The target was a DUF4286 family protein from Flavobacteriaceae.

Target sequence: MYIFNTTFNIELKLVDQCVKEIEFNLISDLLDTGLIEKAILTEVLSQDQSGKTFSLQLFYSTKAHLTQFQKFHNQTIEQWVRAYSGKVLFFQTPMRVIGEKA

Starting nanobody, numbered sequentially along the chain: QVKLQESGGGLVQPGESLTLSCAVSVRVSSLKGVGWYRQAPGKQREMVASIRSDGSIYYLDSVKGRFTVSRDNTKNTVKLQMNSLKPEDTAIYYCNARYLEGYPTYNYWGQGTQVTVSS

Folding the sequences together gives this model.
């Protein structure tokens, strides 16, 4: 199981609208690629007063699916971010699940 | 390449109605989603209404019950019926389409149409 995490920092005035766009449009478009097993959107609990930070974790069953997404579909995320002219900042971290317990 | 052209904007009095229309250069039924955004001077752009390909619909809370988004596959158009217009609805309205043409999904935007509700 592999994770492609996108961390977003969003200006406070835009948080409500951006979260609704991510949930209603962006996640749906990403899942429609057929490469992603699930998506989890979380708020990072922090004391930063300049904006709010969110994590969008995309889960892939294979490394090949992660690689294909990074190569052909990551532009969907990048274009969404660019529409906000620097008011949404982001960075991305590919990860491999090495343990899971419930 | 998807091309979008808005029409139907104008100047109206509070409480009046307008219908915005967006002509789409590809079949509307082939889009991942279509919708309407607006931007007032000095404000951020906001999503007003959106339709996904599965028929799910989003409305901005401040327009629920007043605005209706629809698509017409026969005329290849997307419409926004705006009722009970308020001065706060004054903005440039943009049609948006999300389309998968190979990889990745692309966002396409119209040039915008001005809606002005006098105070």
């Amino acid at each position: 199981m592999y994770i492609f995490n996108t961390t977003f920092n969003i200006e406070l005035k835009l948080v409500d609208q951006c979260v609704k766009e991510i949930e209603f449009n962006l996640i749906s478009d990403l899942l429609d690629t057929g490469l992603i097993e699930k998506a989890i959107l979380t708020e990072v609990l922090s004391q930063d007063q300049s904006g709010k930070t969110f994590s969008l974790q995309l889960f892939y069953s294979t490394k090949a699916h992660l690689t294909q997404f990074q190569k052909f579909h990551n532009q969907t995320i990048e274009q969404w971010v660019r529409a906000y002219s620097g008011k949404v900042l982001f960075f991305q971290t590919p990860m491999r699940v090495i343990g899971e317990k419930a | 390449q998807v091309k979008l052209q808005e029409s139907g904007g104008g100047l109206v009095q509070p409480g009046e109605s307008l219908t915005l229309s967006c002509a789409v250069s590809v079949r509307v039924s082939s889009l991942k989603g279509v919708g309407w955004y607006r931007q007032a001077p000095g404000k951020q752009r906001e999503m007003v209404a959106s339709i996904r390909s599965d028929g799910s619909i989003y409305y901005l809370d401040s327009v629920k019950g007043r605005f209706t988004v629809s698509r017409d596959n026969t005329k290849n158009t997307v419409k926004l019926q705006m009722n009970s217009l308020k001065p706060e609805d004054t903005a440039i309205y943009y049609c948006n389409a999300r389309y998968l043409e190979g990889y990745p999904t692309y966002n396409y935007w119209g040039q915008g149409t001005q809606v002005t509700v006098s105070s």

The structures here were computed rather than measured, so every effect on binding is a prediction.

## Position 103: arginine

The first variant put arginine in place of Tyr103, a residue in the binder's CDR3 loop that rested against the target's Phe72 and His73. Predicted binding was unchanged. Arginine only grazed Phe72, while binder Arg52 picked up a contact with target Ser28. The tyrosine's packing appeared dispensable, and the starting design remained the current lead.

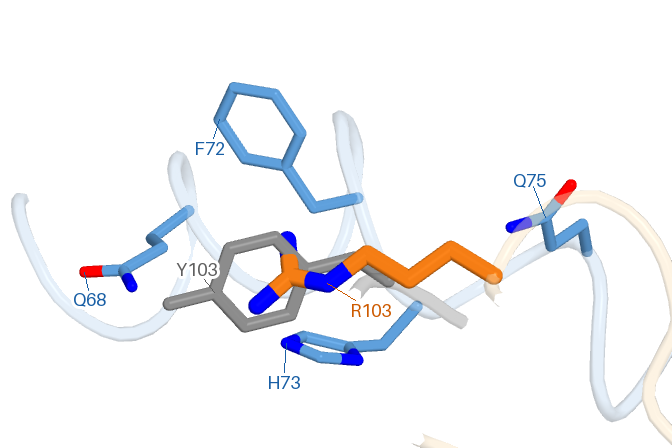
Arginine (orange) in place of Tyr103 (gray), with target residues including Phe72 and His73 in blue. In every panel, a dashed line is a polar contact in that particular model; the discussion ignores those that don't recur across predictions.

## Position 98: valine

Arg98 in CDR3 lay against the target's Asn25 and Asp29, hydrogen bonding to the first and forming a salt bridge with the second. Valine in place of Arg98 scored far below the current lead. No reliable binding pose emerged, plausibly because a short, nonpolar side chain could supply neither bond.

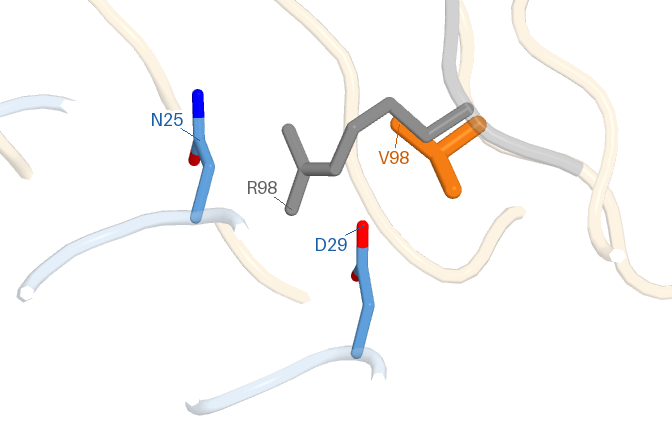
Valine in place of Arg98, with target Asn25 and Asp29.

## Position 98: leucine

Leucine in place of Arg98 offered a longer hydrocarbon to the same target pair, Asn25 and Asp29. The predicted effect was strongly negative, and the complex again could not be modeled with confidence. Extra nonpolar reach seemed no substitute for arginine's charged tip.

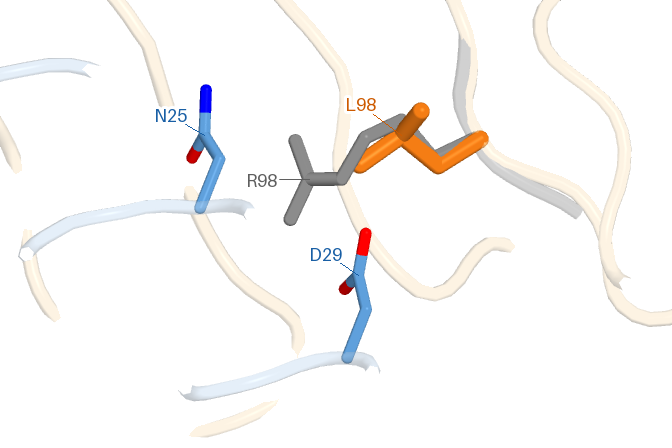
Leucine in place of Arg98, overlaid on the earlier pose, with target Asn25 and Asp29.

## Position 105: isoleucine

Next came isoleucine in place of Thr105, a CDR3 residue whose backbone hydrogen bonded to target Thr76. The swap was predicted to be neutral and was not kept. Isoleucine leaned on target Asp29, but the backbone bond disappeared, as did binder Tyr37's contact with target Glu21. Gains and losses may have canceled.

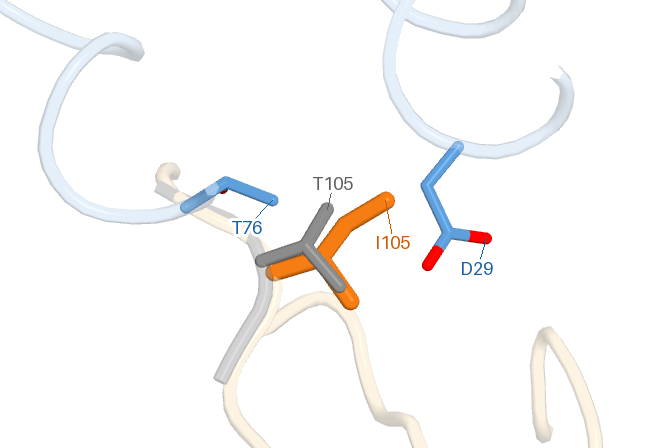
Isoleucine in place of Thr105, with target Asp29 and Thr76.

## Position 50: tryptophan

In CDR2, Ser50 touched the target's Phe24 and hydrogen bonded to its Asn25. With tryptophan in place of Ser50, predicted binding was reduced. The pose was too uncertain to interpret, though the largest amino acid may have been hard to accommodate here.

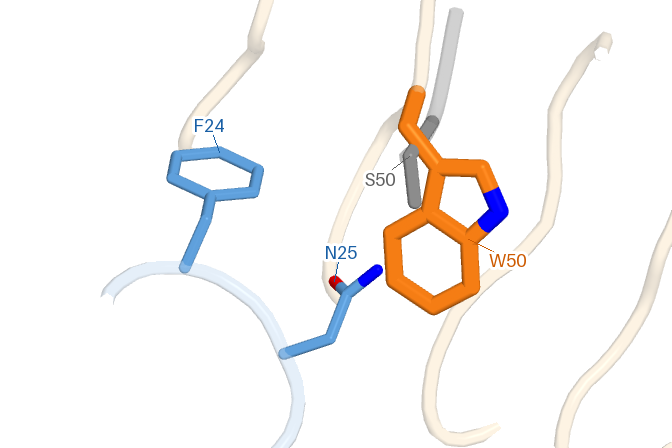
Tryptophan in place of Ser50, with target Phe24 and Asn25.

## Position 104: isoleucine

Isoleucine in place of Pro104 altered a CDR3 residue that sat against target His73 and Gln75. Predicted binding was greatly improved, and this variant became the current lead. Isoleucine packed against Phe72 and Gln75, and neighboring binder Tyr103 now reached target Leu35. A branched hydrocarbon probably suited the aromatic face of Phe72, and removing proline's backbone constraint may have helped the loop settle.

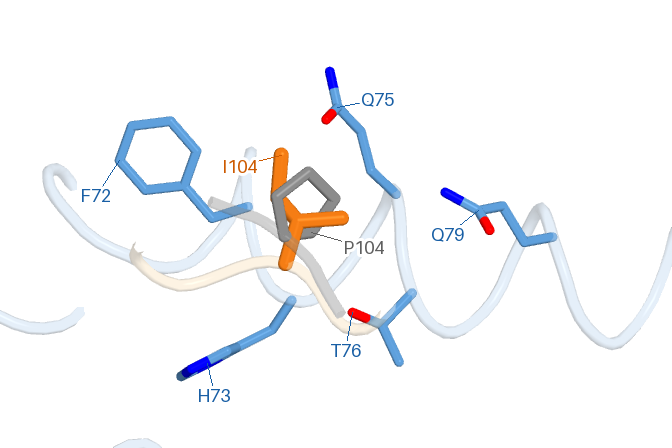
Isoleucine in place of Pro104, with target residues including Phe72, His73 and Gln75.

## Position 103: glycine

Binder Tyr103 now contacted the target's Leu35 and Phe72. Glycine in place of Tyr103, which removed the side chain altogether, was predicted to be tolerated but was not adopted. Its backbone hydrogen bonded to target His73, and binder Met47 met target Lys20, while binder Arg98 and Ile104 lost their packing on Asp29 and Phe72, respectively. Once more, the ring looked optional.

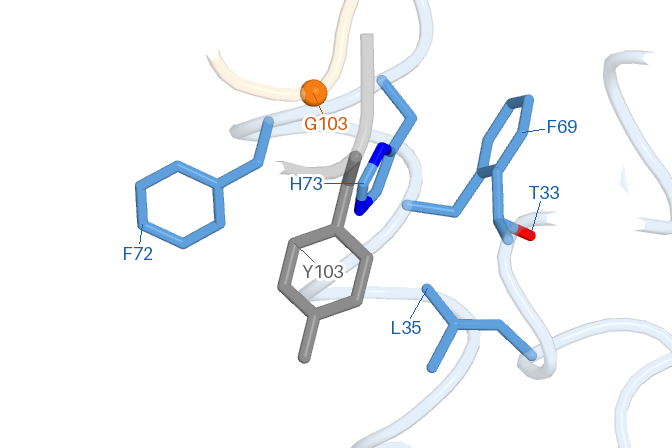
Glycine in place of Tyr103, with target residues including Leu35, Phe72 and His73.

## Position 32: arginine

The binder's Lys32, in CDR1, lay against the target's Asp32 and formed a salt bridge with it. Arginine in place of Lys32 was predicted to be beneficial and joined Ile104 in the current lead. The contacts stayed the same, so they did not explain the gain. Arginine's broad, flat charged group may simply have paired better with the carboxylate.

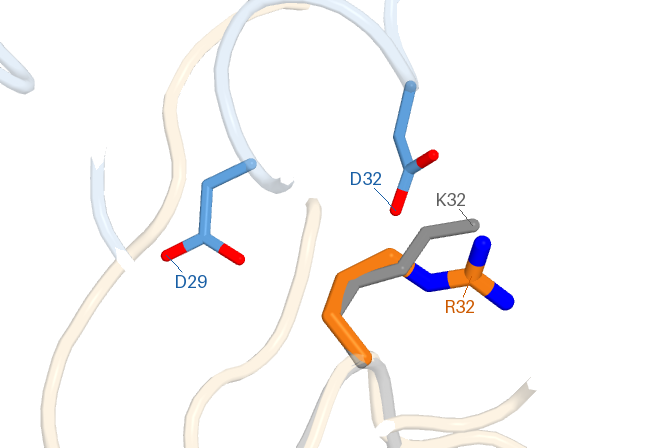
Arginine in place of binder Lys32, with target Asp29 and Asp32.

## Position 98: alanine

Alanine in place of Arg98 trimmed the side chain bonded to target Asn25 and Asp29 to a methyl group. This variant scored below the current lead. Alanine hardly reached Asp29, and binder Arg32 lost its salt bridge to target Asp32. The framework shifted too, gaining contacts with target Lys20 and Glu21 but losing those with Gln17 and Tyr84. Weaker charge pairing was the likely cost.

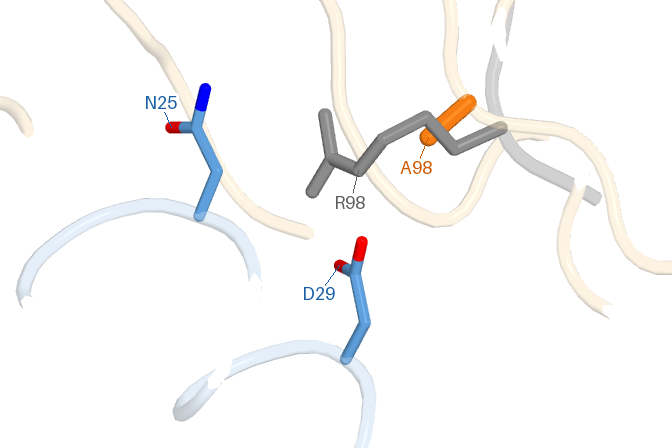
Alanine in place of Arg98, with target Asn25 and Asp29.

## Position 98: tyrosine

Tyrosine in place of Arg98 presented a ring and a hydroxyl where arginine had engaged target Asn25 and Asp29. The swap was predicted to be severely damaging, and it gave no dependable pose. Every replacement tried here lacked a positive charge, suggesting that pairing with Asp29 mattered.

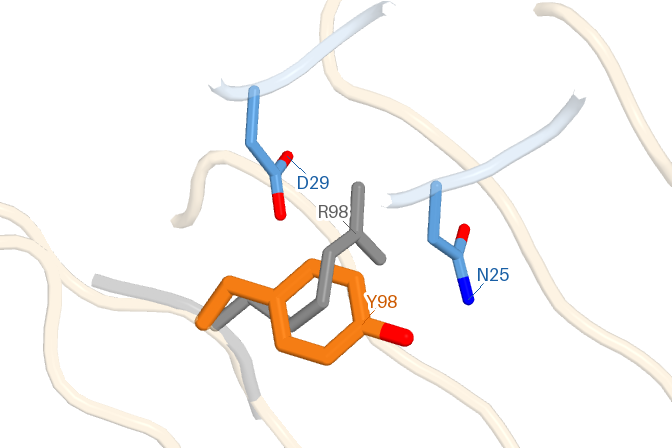
Tyrosine in place of Arg98, overlaid on the earlier pose, with target Asn25 and Asp29.

## Position 107: glutamine

Asn107 in CDR3 only brushed the target's Gln79. Glutamine in place of Asn107 had a positive predicted effect and was carried into the current lead. The longer amide just skimmed target Gln79 and Trp80, but farther away, binder Arg52 formed salt bridges with target Asp29 and Asp32. It also hydrogen bonded to target Asn25, which binder Ser50 stopped doing. The benefit may therefore have been indirect.

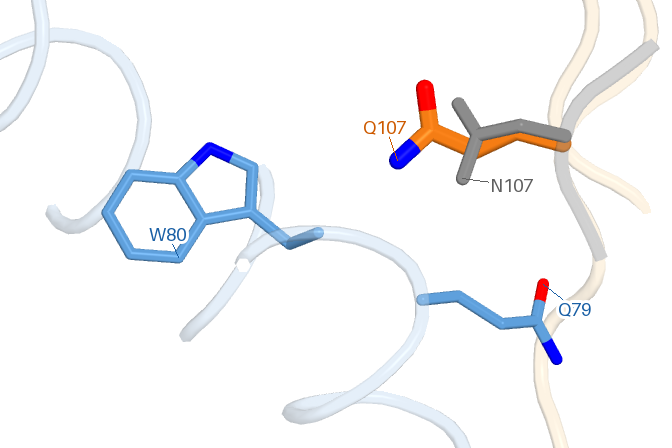
Glutamine in place of Asn107, with target Gln79 and Trp80.

## Position 105: histidine

By now, binder Thr105 packed against target Asp29 and hydrogen bonded to its backbone, while its own backbone bonded to target Thr76. Histidine in place of Thr105 was predicted to be deleterious. It kept the packing and the Thr76 bond, but traded the Asp29 bond for one to target Asp32. Since isoleucine had been tolerated earlier, a compact branched side chain may have fitted better than a ring.

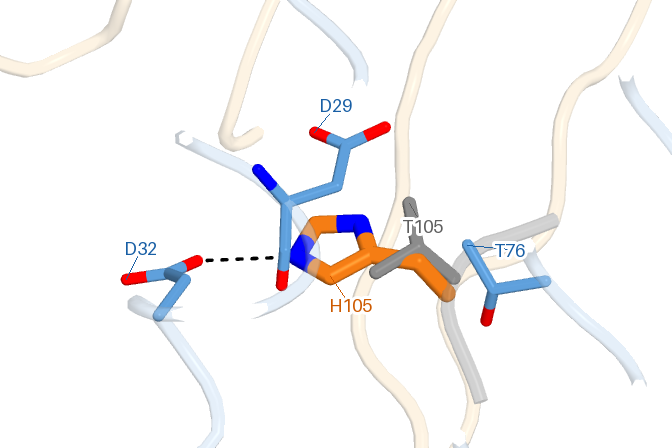
Histidine in place of Thr105, with target Asp29, Asp32 and Thr76.

## Position 58: arginine

Tyr58 in CDR2 rested on the target's Lys20 and Phe24. With arginine in place of Tyr58, predicted binding was sharply reduced. The nanobody adopted a different pose, in which the new arginine formed salt bridges with target Asp29 and Asp32. Losing the ring probably undermined the original arrangement, and the new charge pairs did not compensate.

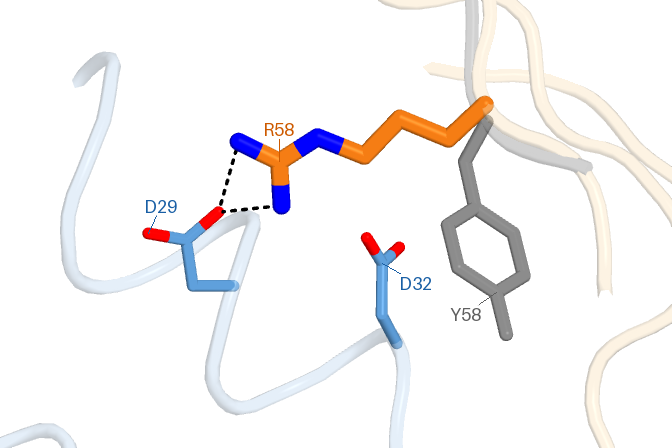
Arginine in place of Tyr58, with the old binder overlaid on the new pose beside target Asp29 and Asp32.

## Position 50: phenylalanine

Binder Ser50 now touched only target Phe24. Phenylalanine in place of Ser50 scored level with the current lead and was left behind. The ring packed against Phe24 and Asn25, and binder Tyr37 and Met47 gained contacts with target Glu21 and Phe24, respectively, but binder Thr105 lost its bond to Thr76. There seemed to be room for a ring smaller than tryptophan's, though that earlier swap was made in a different lead.

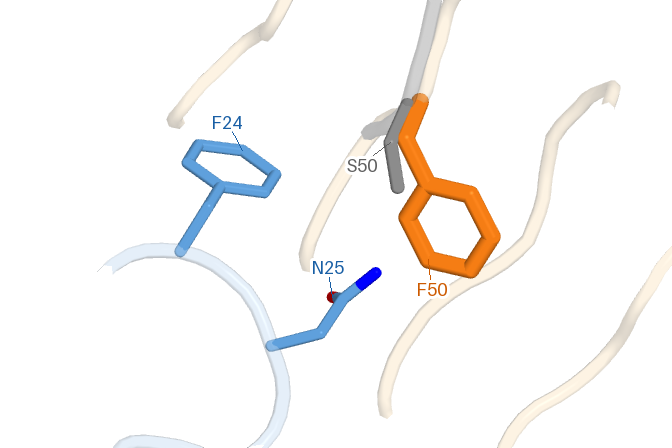
Phenylalanine in place of Ser50, with target Phe24 and Asn25.

## Position 58: threonine

Threonine in place of Tyr58 put a small polar residue where the ring had spanned target Lys20 and Phe24. It scored far below the current lead. Threonine reached only Phe24, and although neighboring binder residues picked up Lys20 and Asn25, binder Arg52 lost its bonds to target Asn25, Asp29 and Asp32. Together with the arginine variant, this suggested that the ring helped position CDR2.

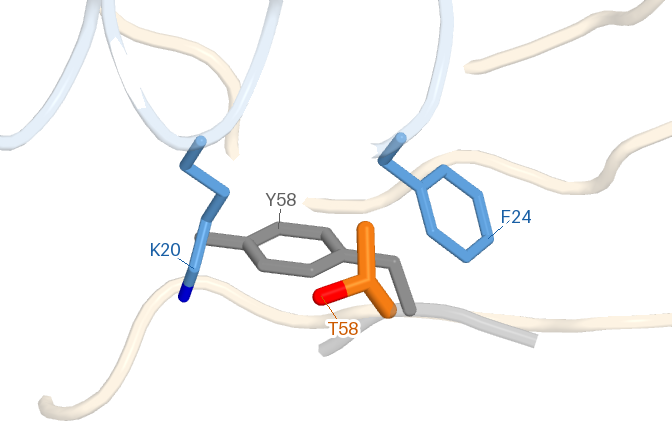
Threonine in place of Tyr58, with target Lys20 and Phe24.

## Position 106: threonine

Tyr106 in CDR3 made only glancing contact with target Gln79. Threonine in place of Tyr106 left predicted binding unchanged, and the current lead stood. Threonine touched Gln79 just as lightly, so this side chain probably contributed little to the interface.

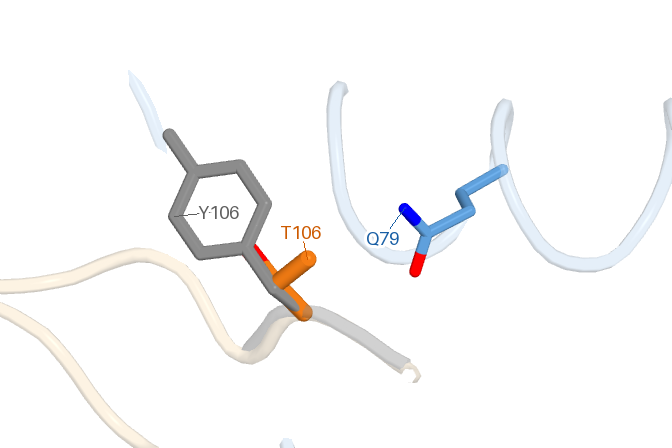
Threonine in place of Tyr106, with target Gln79.

## Position 100: phenylalanine

Phenylalanine in place of Leu100 enlarged a CDR3 residue nestled against target Asp32 and Thr33. The predicted effect was negative. The ring kept both contacts, and binder Tyr37 gained hydrogen bonds to target Glu21 and Asn25. However, binder Tyr103 left target Leu35 and Phe69, and binder Gln44 lost its bond to the backbone of target Ala83. The added bulk may have nudged the nanobody out of position.

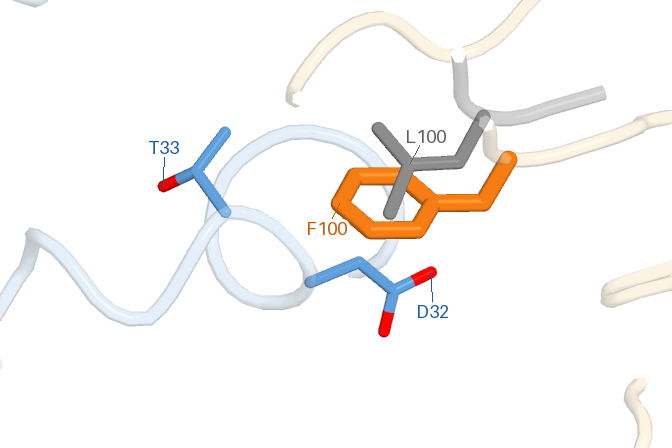
Phenylalanine in place of Leu100, with target Asp32 and Thr33.

## What the target wants

The best design carried isoleucine in place of Pro104, arginine in place of Lys32 and glutamine in place of Asn107. It scored far above the start, with a confidently modeled interface.

Final sequence: QVKLQESGGGLVQPGESLTLSCAVSVRVSSLRGVGWYRQAPGKQREMVASIRSDGSIYYLDSVKGRFTVSRDNTKNTVKLQMNSLKPEDTAIYYCNARYLEGYITYQYWGQGTQVTVSS

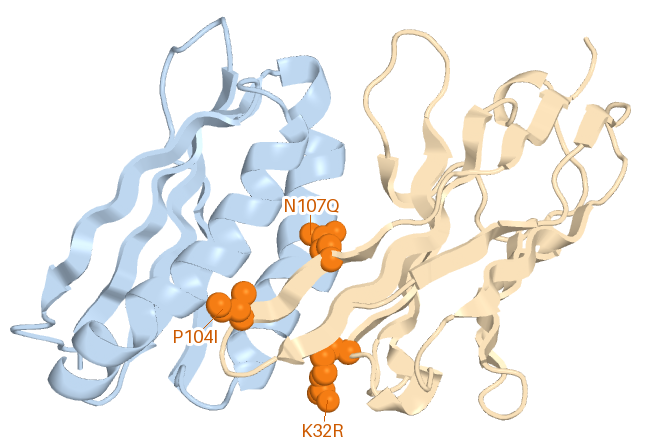
The final complex, with the target pale blue, the binder pale orange and the changed side chains as orange spheres.

The predictions favored positive charge facing the target's Asp29 and Asp32, supplied by binder arginines at 32, 52 and 98. They also favored tyrosine at binder position 58, across target Lys20 and Phe24, and a branched hydrophobic residue at 104, against target Phe72. Glutamine at 107 helped, perhaps indirectly, while binder positions 103 and 106 accepted much smaller residues.

The swaps to avoid, by these predictions, were those that removed the binder's charge at 98 or its ring at 58, along with tryptophan at 50, phenylalanine at 100 and histidine at 105.